# Designing a minibinder for an Enterobacter tail fiber assembly protein

A phenylalanine on a short helix marks this site on an Enterobacter tail fiber assembly protein. Acidic and hydrophobic residues share its helix, and an aromatic-rich strand runs nearby.

Target sequence: MRKFFSNTTRSFYWEEDKEVFDALGTWPADAVTVSEADWQSYQGVAPQWKLPAVDDNGEMYWIDDPSVDISAAVLRCNTERRDELLRKITQRAFPLLAAAAMKAATDEQKAELKNLQAYAVKLLNMTDLAEPKPAWPQIID

Starting binder, 63 residues: GVYSREQLEELLGALEPEMPDAADAAEFRRRLREGVDSGLFTPEEISRILREWRARARRARRR

Folding the sequences together gives this model.
């Protein structure tokens, strides 16, 4: 069965469905016939920040997603990950801070608090969040 | 979603009379309305639903 791809919608279409999409008014004007092999290769999850594309000859390839500022996306994703890690250690650290402030923390609780505080400072002081593969601090047991 | 609510309601109206079994038609309508309400309809999702509909119709004719 003939398969099509549209660069406008970044979607695959099947010949048998054309009547339905025509009735909806949404069959893409730029639909191009693609091979079964290209459908198999490009139907799945795209590489990060890539879109599938087709040339005029019906051959498929990956392009950069033009809606993504890759530098900004890398920085945003890494910043969100750092902030999530900080939130998680804050939840662990707050009871320990309270116990220490009340002079009720055990030696084990004091050691855990010190470890969490050192990890938090390393996260806060990261300077490579704009890099694709930052050096993520590791918590030491 | 990619599709407007009006377009999806038109699709529901076009497909509903062609279901061979009332229980299947009701289930198909329910799934389409869930997709409309959730905003999940892409062209691939429409095609997947059409394949499921055709398969149900083919099985119903064999019975």
């Amino acid at each position: 069965m003939r398969k099509f791809f549209s660069n406008t919608t970044r979607s695959f279409y099947w010949e048998e469905d054309k009547e339905v999409f025509d009735a909806l008014g949404t069959w893409p004007a730029d639909a191009v016939t693609v091979s079964e092999a290209d459908w198999q290769s490009y139907q799945g999850v795209a590489p990060q920040w890539k879109l599938p594309a087709v040339d005029d000859n019906g051959e498929m390839y990956w392009i950069d997603d033009p809606s993504v500022d890759i530098s900004a996306a890398v920085l945003r994703c890494n910043t969100e990950r750092r902030d999530e890690l900080l939130r998680k250690i804050t939840q662990r650290a707050f009871p320990l801070l309270a116990a220490a402030a009340m002079k009720a923390a055990t030696d084990e609780q004091k050691a855990e608090l010190k470890n969490l505080q050192a990890y938090a400072v390393k996260l806060l002081n990261m300077t490579d969040l704009a890099e694709p593969k930052p050096a993520w601090p590791q918590i030491i047991d | 979603g990619v599709y407007s609510r009006e377009q999806l309601e038109e699709l529901l109206g076009a497909l509903e009379p062609e279901m061979p079994d009332a229980a299947d038609a009701a289930e198909f309508r329910r799934r389409l309305r869930e997709g409309v309400d959730s905003g999940l309809f892409t062209p691939e999702e429409i095609s997947r639903i059409l394949r499921e509909w055709r398969a149900r119709a083919r099985r119903a004719r064999r019975r």

All structures and effects on binding here are computed, not measured. Each design mutates the template, the best binder so far, which is replaced only when a design improves on it. Residues belong to the binder unless marked as the target's.

## I46→P, S47→N, L50→M

In helix 3, I46 touches target F21, S47 touches target W14 and hydrogen-bonds to target D17, and L50 meets target D17 and V20. Would this design bind less well than the template?

Result: Yes, it is predicted to bind far less well. No reliable pose emerges. Proline may disrupt the helix, though its effect is not isolated.

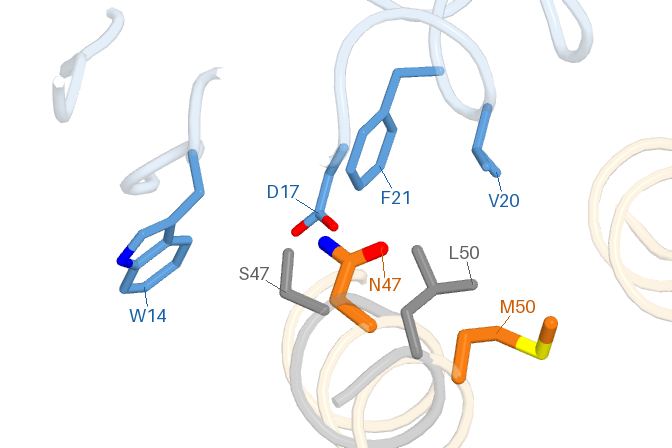
S47→N and L50→M, overlaid on the template's pose, with old side chains gray, new ones orange and target W14, D17, V20 and F21 blue. These views use one predicted model apiece and draw its polar contacts as dashes; a bond that most other predictions lack is treated as absent in the text.

## E10→L, E44→D

E10 in helix 1 grazes target A23. E44 in helix 3 hydrogen-bonds to target S11 and the backbone of target F12. Does this design hold on more tightly?

Result: Seemingly not; its predicted grip loosens. Its placement is uncertain, but the shorter aspartate may fit the strand less well.

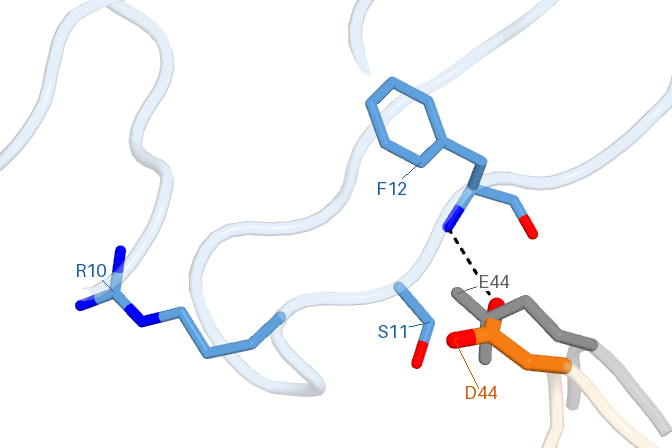
E44→D beside target R10, S11 and F12.

## G1→M, L8→A, A14→I

G1, in the opening loop, and L8 and A14, in helix 1, make no lasting target contact. How does this design bind compared with the template?

Result: It is predicted to bind far more tightly and becomes the template. M1 reaches target T9, I14 rests on target A23 and L24, and E10 now meets target L24. Added hydrophobic contact probably helps, though the mutations share the credit.

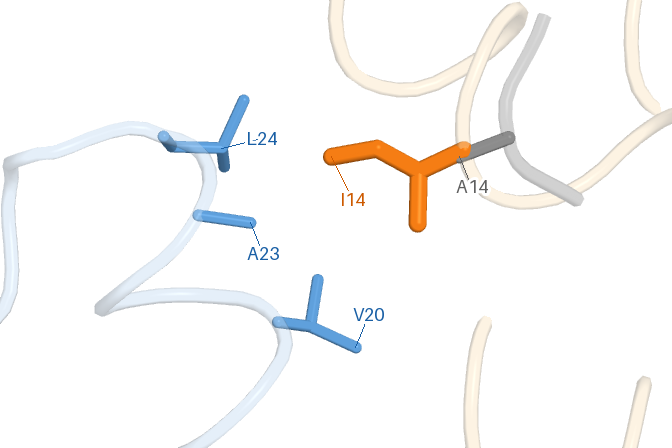
A14→I beside target V20, A23 and L24.

## G13→A, I14→A, D21→S

I14 touches target A23 and L24, while neighboring G13 and loop residue D21 have no steady target partner. Do these mutations reduce the binder's hold?

Result: Yes, the predicted hold is greatly reduced. None of the new residues keeps contact with the target. The likeliest cause is that A14 is too short to reach the hydrophobic patch.

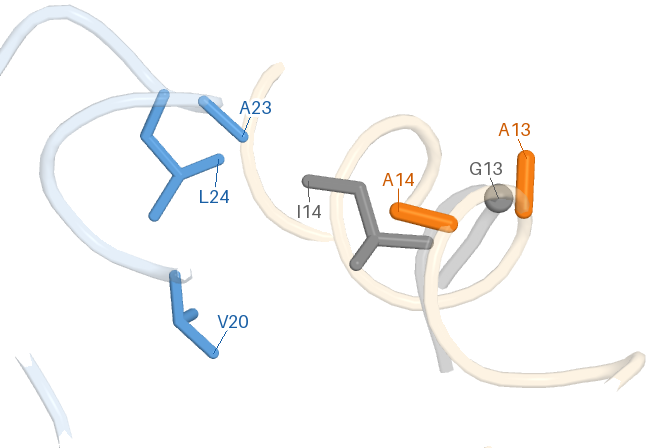
I14→A and G13→A with target V20, A23 and L24.

## E10→K, L50→Y

E10 lies against target L24, and L50 against target D17 and V20. Are these mutations tolerated without loss of affinity?

Result: No, predicted affinity falls sharply. No dependable pose is found. Tyrosine may crowd the target helix, or the charge reversal at position 10 may hurt.

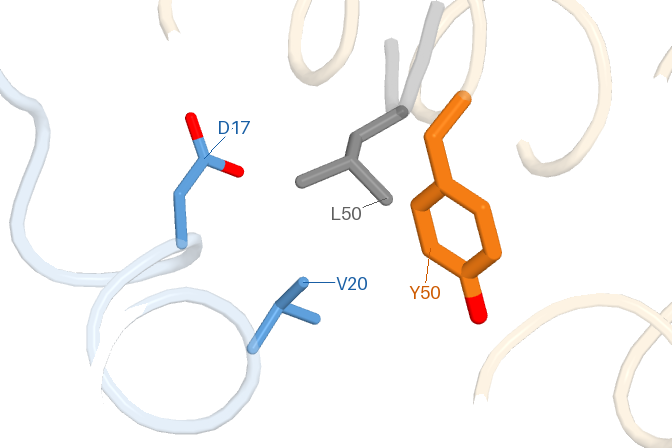
L50→Y, overlaid on the template's pose, with target D17 and V20.

## P43→G, R54→K

Early in helix 3, P43 nestles against target S11, Y13 and F21. Farther along, R54 forms salt bridges with target E16 and D17 and hydrogen-bonds to the former's backbone. Would this design bind less well?

Result: Yes, far less well in the prediction, with no clear pose. Glycine may loosen the helix and sacrifice packing, while lysine keeps the charge but lacks arginine's broad hydrogen-bonding group.

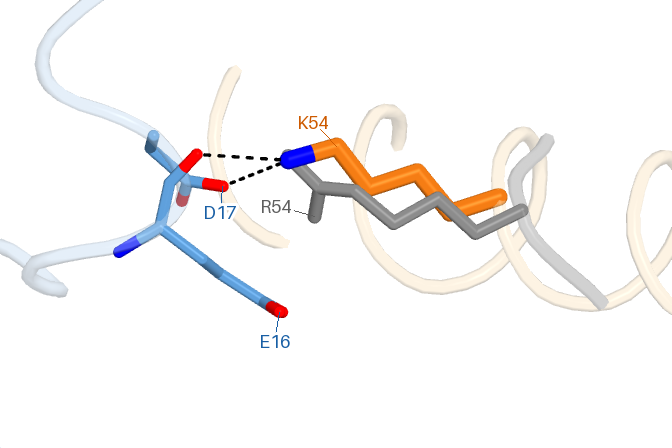
R54→K beside target E16 and D17.

## E44→Q, L50→V

E44 bonds to target S11 and F12, and L50 spans target D17 and V20. Does this design hold on more tightly?

Result: Seemingly not; its modelled grip loosens. Q44 only brushes target F12 and W14, and V50 retains just target V20. R54 loses target E16, while R51 gains salt bridges to target E16 and D17, which apparently fail to compensate.

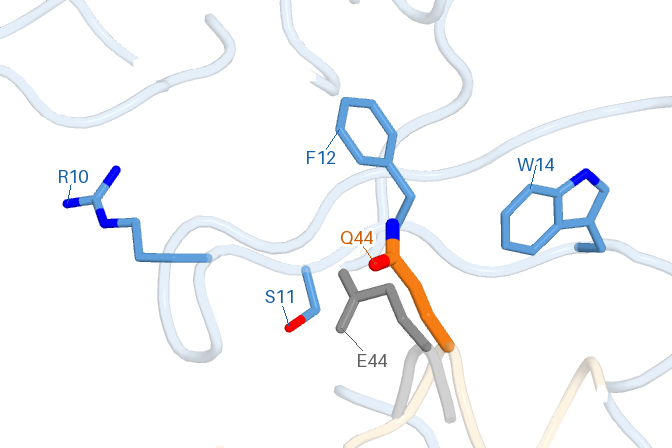
E44→Q with target R10, S11, F12 and W14.

## R5→L, E10→D, I14→A

In helix 1, R5 has no steady target contact, E10 touches target L24, and I14 covers target A23 and L24. How does this design compare with the template?

Result: It is predicted to bind much more weakly. L5 and A14 make no lasting contact, D10 only grazes target L24, and Y3 leaves target F21. Shortening positions 10 and 14 probably uncovers the hydrophobic patch.

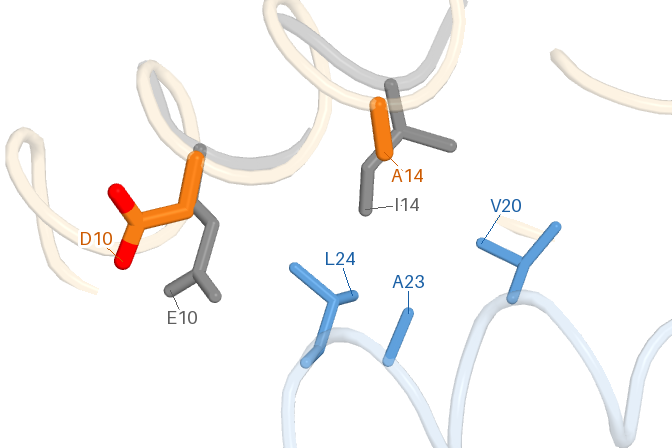
I14→A and E10→D with target V20, A23 and L24.

## Y3→L, A8→L

Loop residue Y3 lies against target F21 and T26, hydrogen-bonding to the latter. A8 has no steady target partner. Do these mutations weaken the hold?

Result: Yes, the computed hold is far weaker. L3 merely brushes target L24, L8 gains no contact, and M1 loses target T9, although Q7 bonds to the backbone of target L24. Tyrosine's ring and hydroxyl may anchor the whole loop.

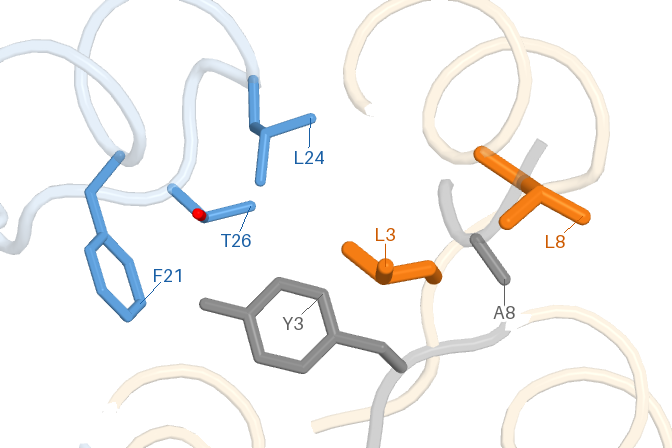
Y3→L and A8→L with target F21, L24 and T26.

## E10→N, E44→S, L50→D

E10 meets target L24, E44 target S11 and F12, and L50 target D17 and V20. Is affinity preserved?

Result: No, much of the predicted affinity is lost, and the pose is unresolved. D50 may repel target D17, and the other two side chains lose reach.

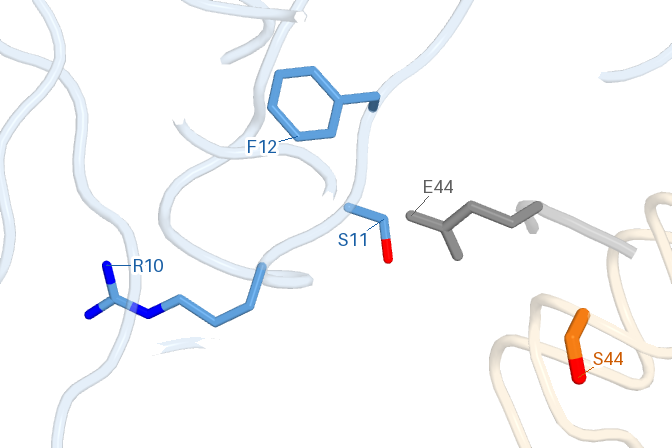
E44→S, overlaid on the template's pose, with target R10, S11 and F12.

## Y3→I, R51→L

Y3 contacts target F21 and T26, while R51 in helix 3 skims target W14. Would this design bind less well?

Result: Yes, it is expected to bind far less well. Without a trustworthy pose the cause is unclear, but losing tyrosine is again a plausible explanation.

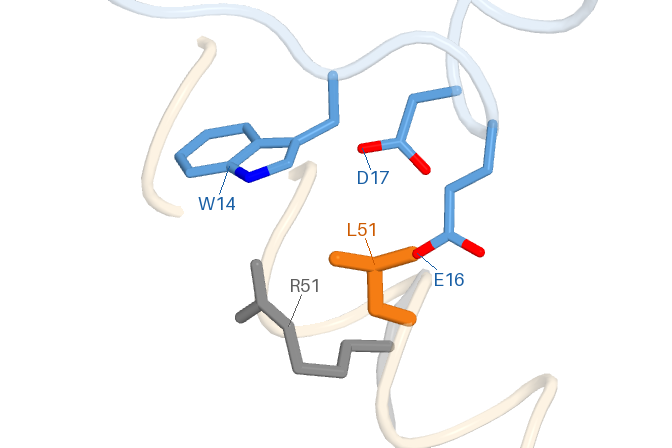
R51→L, overlaid on the template's pose, with target W14, E16 and D17.

## I14→L, P43→I, R54→Y

I14 touches target A23 and L24, P43 sits against target S11, Y13 and F21, and R54 pairs with target E16 and D17. Does this design grip more tightly?

Result: Seemingly not; its predicted grip loosens greatly. The binder docks differently, with I43 on target L24, Y54 on target D17 and F21, and L14 disengaged. Lost salt bridges and added bulk at position 43 may drive the shift.

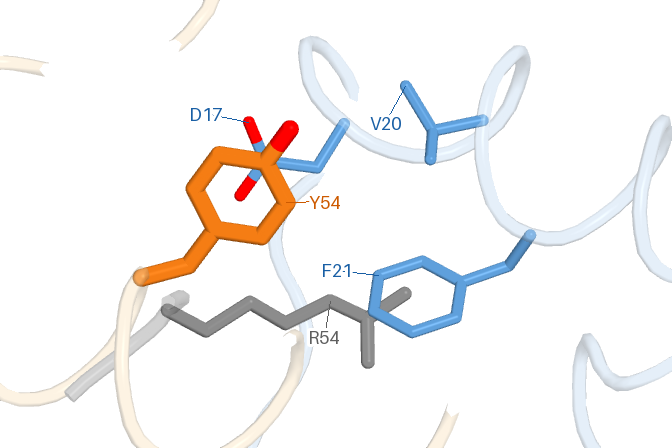
R54→Y with target D17, V20 and F21, the template overlaid on the new pose.

## F41→L, R48→A

Neither F41, in the loop before helix 3, nor R48, within that helix, steadily touches the target. How does this design bind compared with the template?

Result: It is predicted to bind more tightly and becomes the template. L41 and A48 make no steady contact either, so the contacts do not explain the gain.

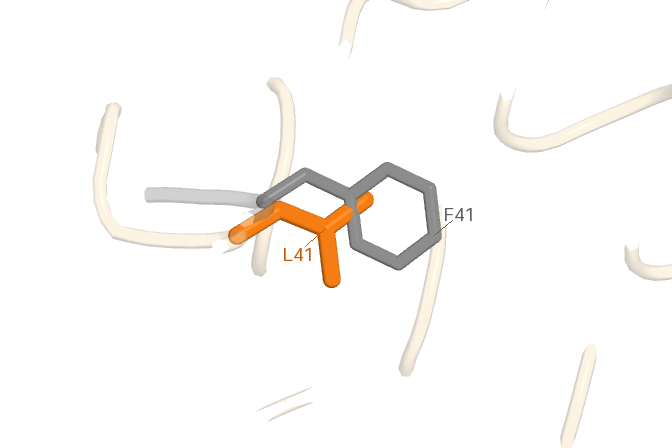
F41→L, with no target residue close enough to draw.

## P43→A, E44→L

P43 touches target S11, Y13 and F21. In this template, E44 rests on target S11 and bonds to the backbone of target F12. Do these mutations reduce the hold?

Result: No, the predicted hold is about the same, and the template stays. A43 keeps target Y13 and F21, while L44 lies against target F12 and W14. Hydrophobic packing may offset the lost hydrogen bond.

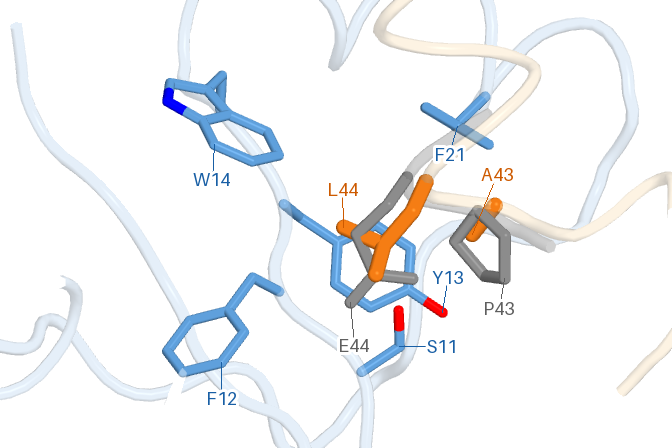
P43→A and E44→L with target S11, F12, Y13, W14 and F21.

## M1→L, I14→V, P43→L

Here M1 touches target T9 and T26, I14 target L24, and P43 target S11, Y13 and F21. Are these mutations tolerated without loss of affinity?

Result: No, computed affinity drops steeply, and no convincing pose appears. Leucine may be too large at position 43, though the other mutations could also cost packing.

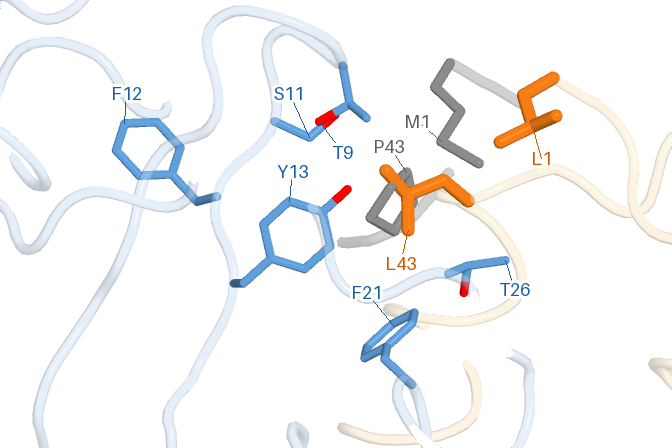
P43→L and M1→L with target T9, S11, F12, Y13, F21 and T26.

## P43→K, I46→V, R54→F

P43 meets target S11, Y13 and F21, I46 also meets target F21, and R54 pairs with target E16 and D17. Would this design bind less well?

Result: Yes, predicted binding is far weaker. In an altered pose, K43 touches target T26, V46 target L24, and F54 target D17 and F21. A large residue at 43 combined with an uncharged ring at 54 again seems to displace the binder.

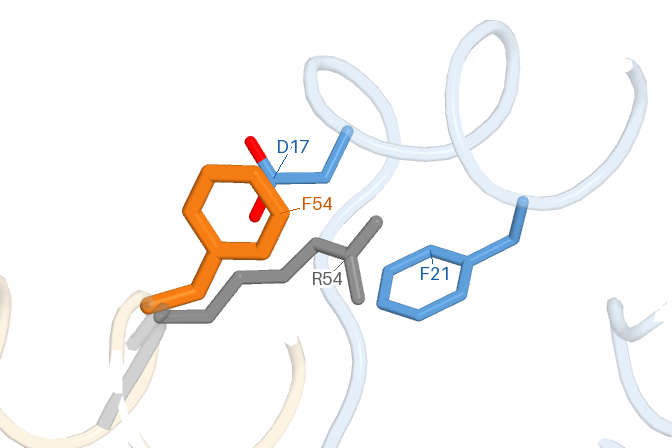
R54→F with target D17 and F21, the template overlaid on the new pose.

## G1→M, L8→A, A14→I, F41→L and R48→A together

The best design carries these mutations. It is predicted to bind far better than the starting binder, with a confidently modelled interface.

Final sequence: MVYSREQAEELLGILEPEMPDAADAAEFRRRLREGVDSGLLTPEEISAILREWRARARRARRR

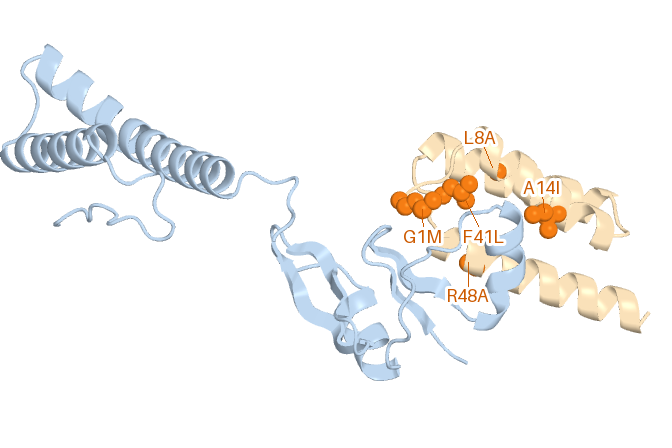
The final complex, with the target pale blue, the binder pale orange and the mutated side chains as orange spheres.

## What this target wants

The predictions favor surrounding target F21 with binder Y3, I46 and a compact residue at 43, either proline or, alongside L44, alanine. They also favor extending hydrophobic contact, with I14 joining E10 and L11 on target L24, and M1 reaching target T9 and T26.

Along helix 3, the favored arrangement has S47 hydrogen-bonding to target D17, L50 covering target D17 and V20, and R54 pairing with target E16 and D17. Position 44 appears able to meet the target strand through either glutamate's hydrogen bonding or leucine's packing.

The predictions disfavor designs with an aliphatic residue at 3, a shortened side chain at 14, glycine or bulk at 43, proline at 46, or replacements for L50 or R54. Because every design changes several residues, each single-position preference remains an inference.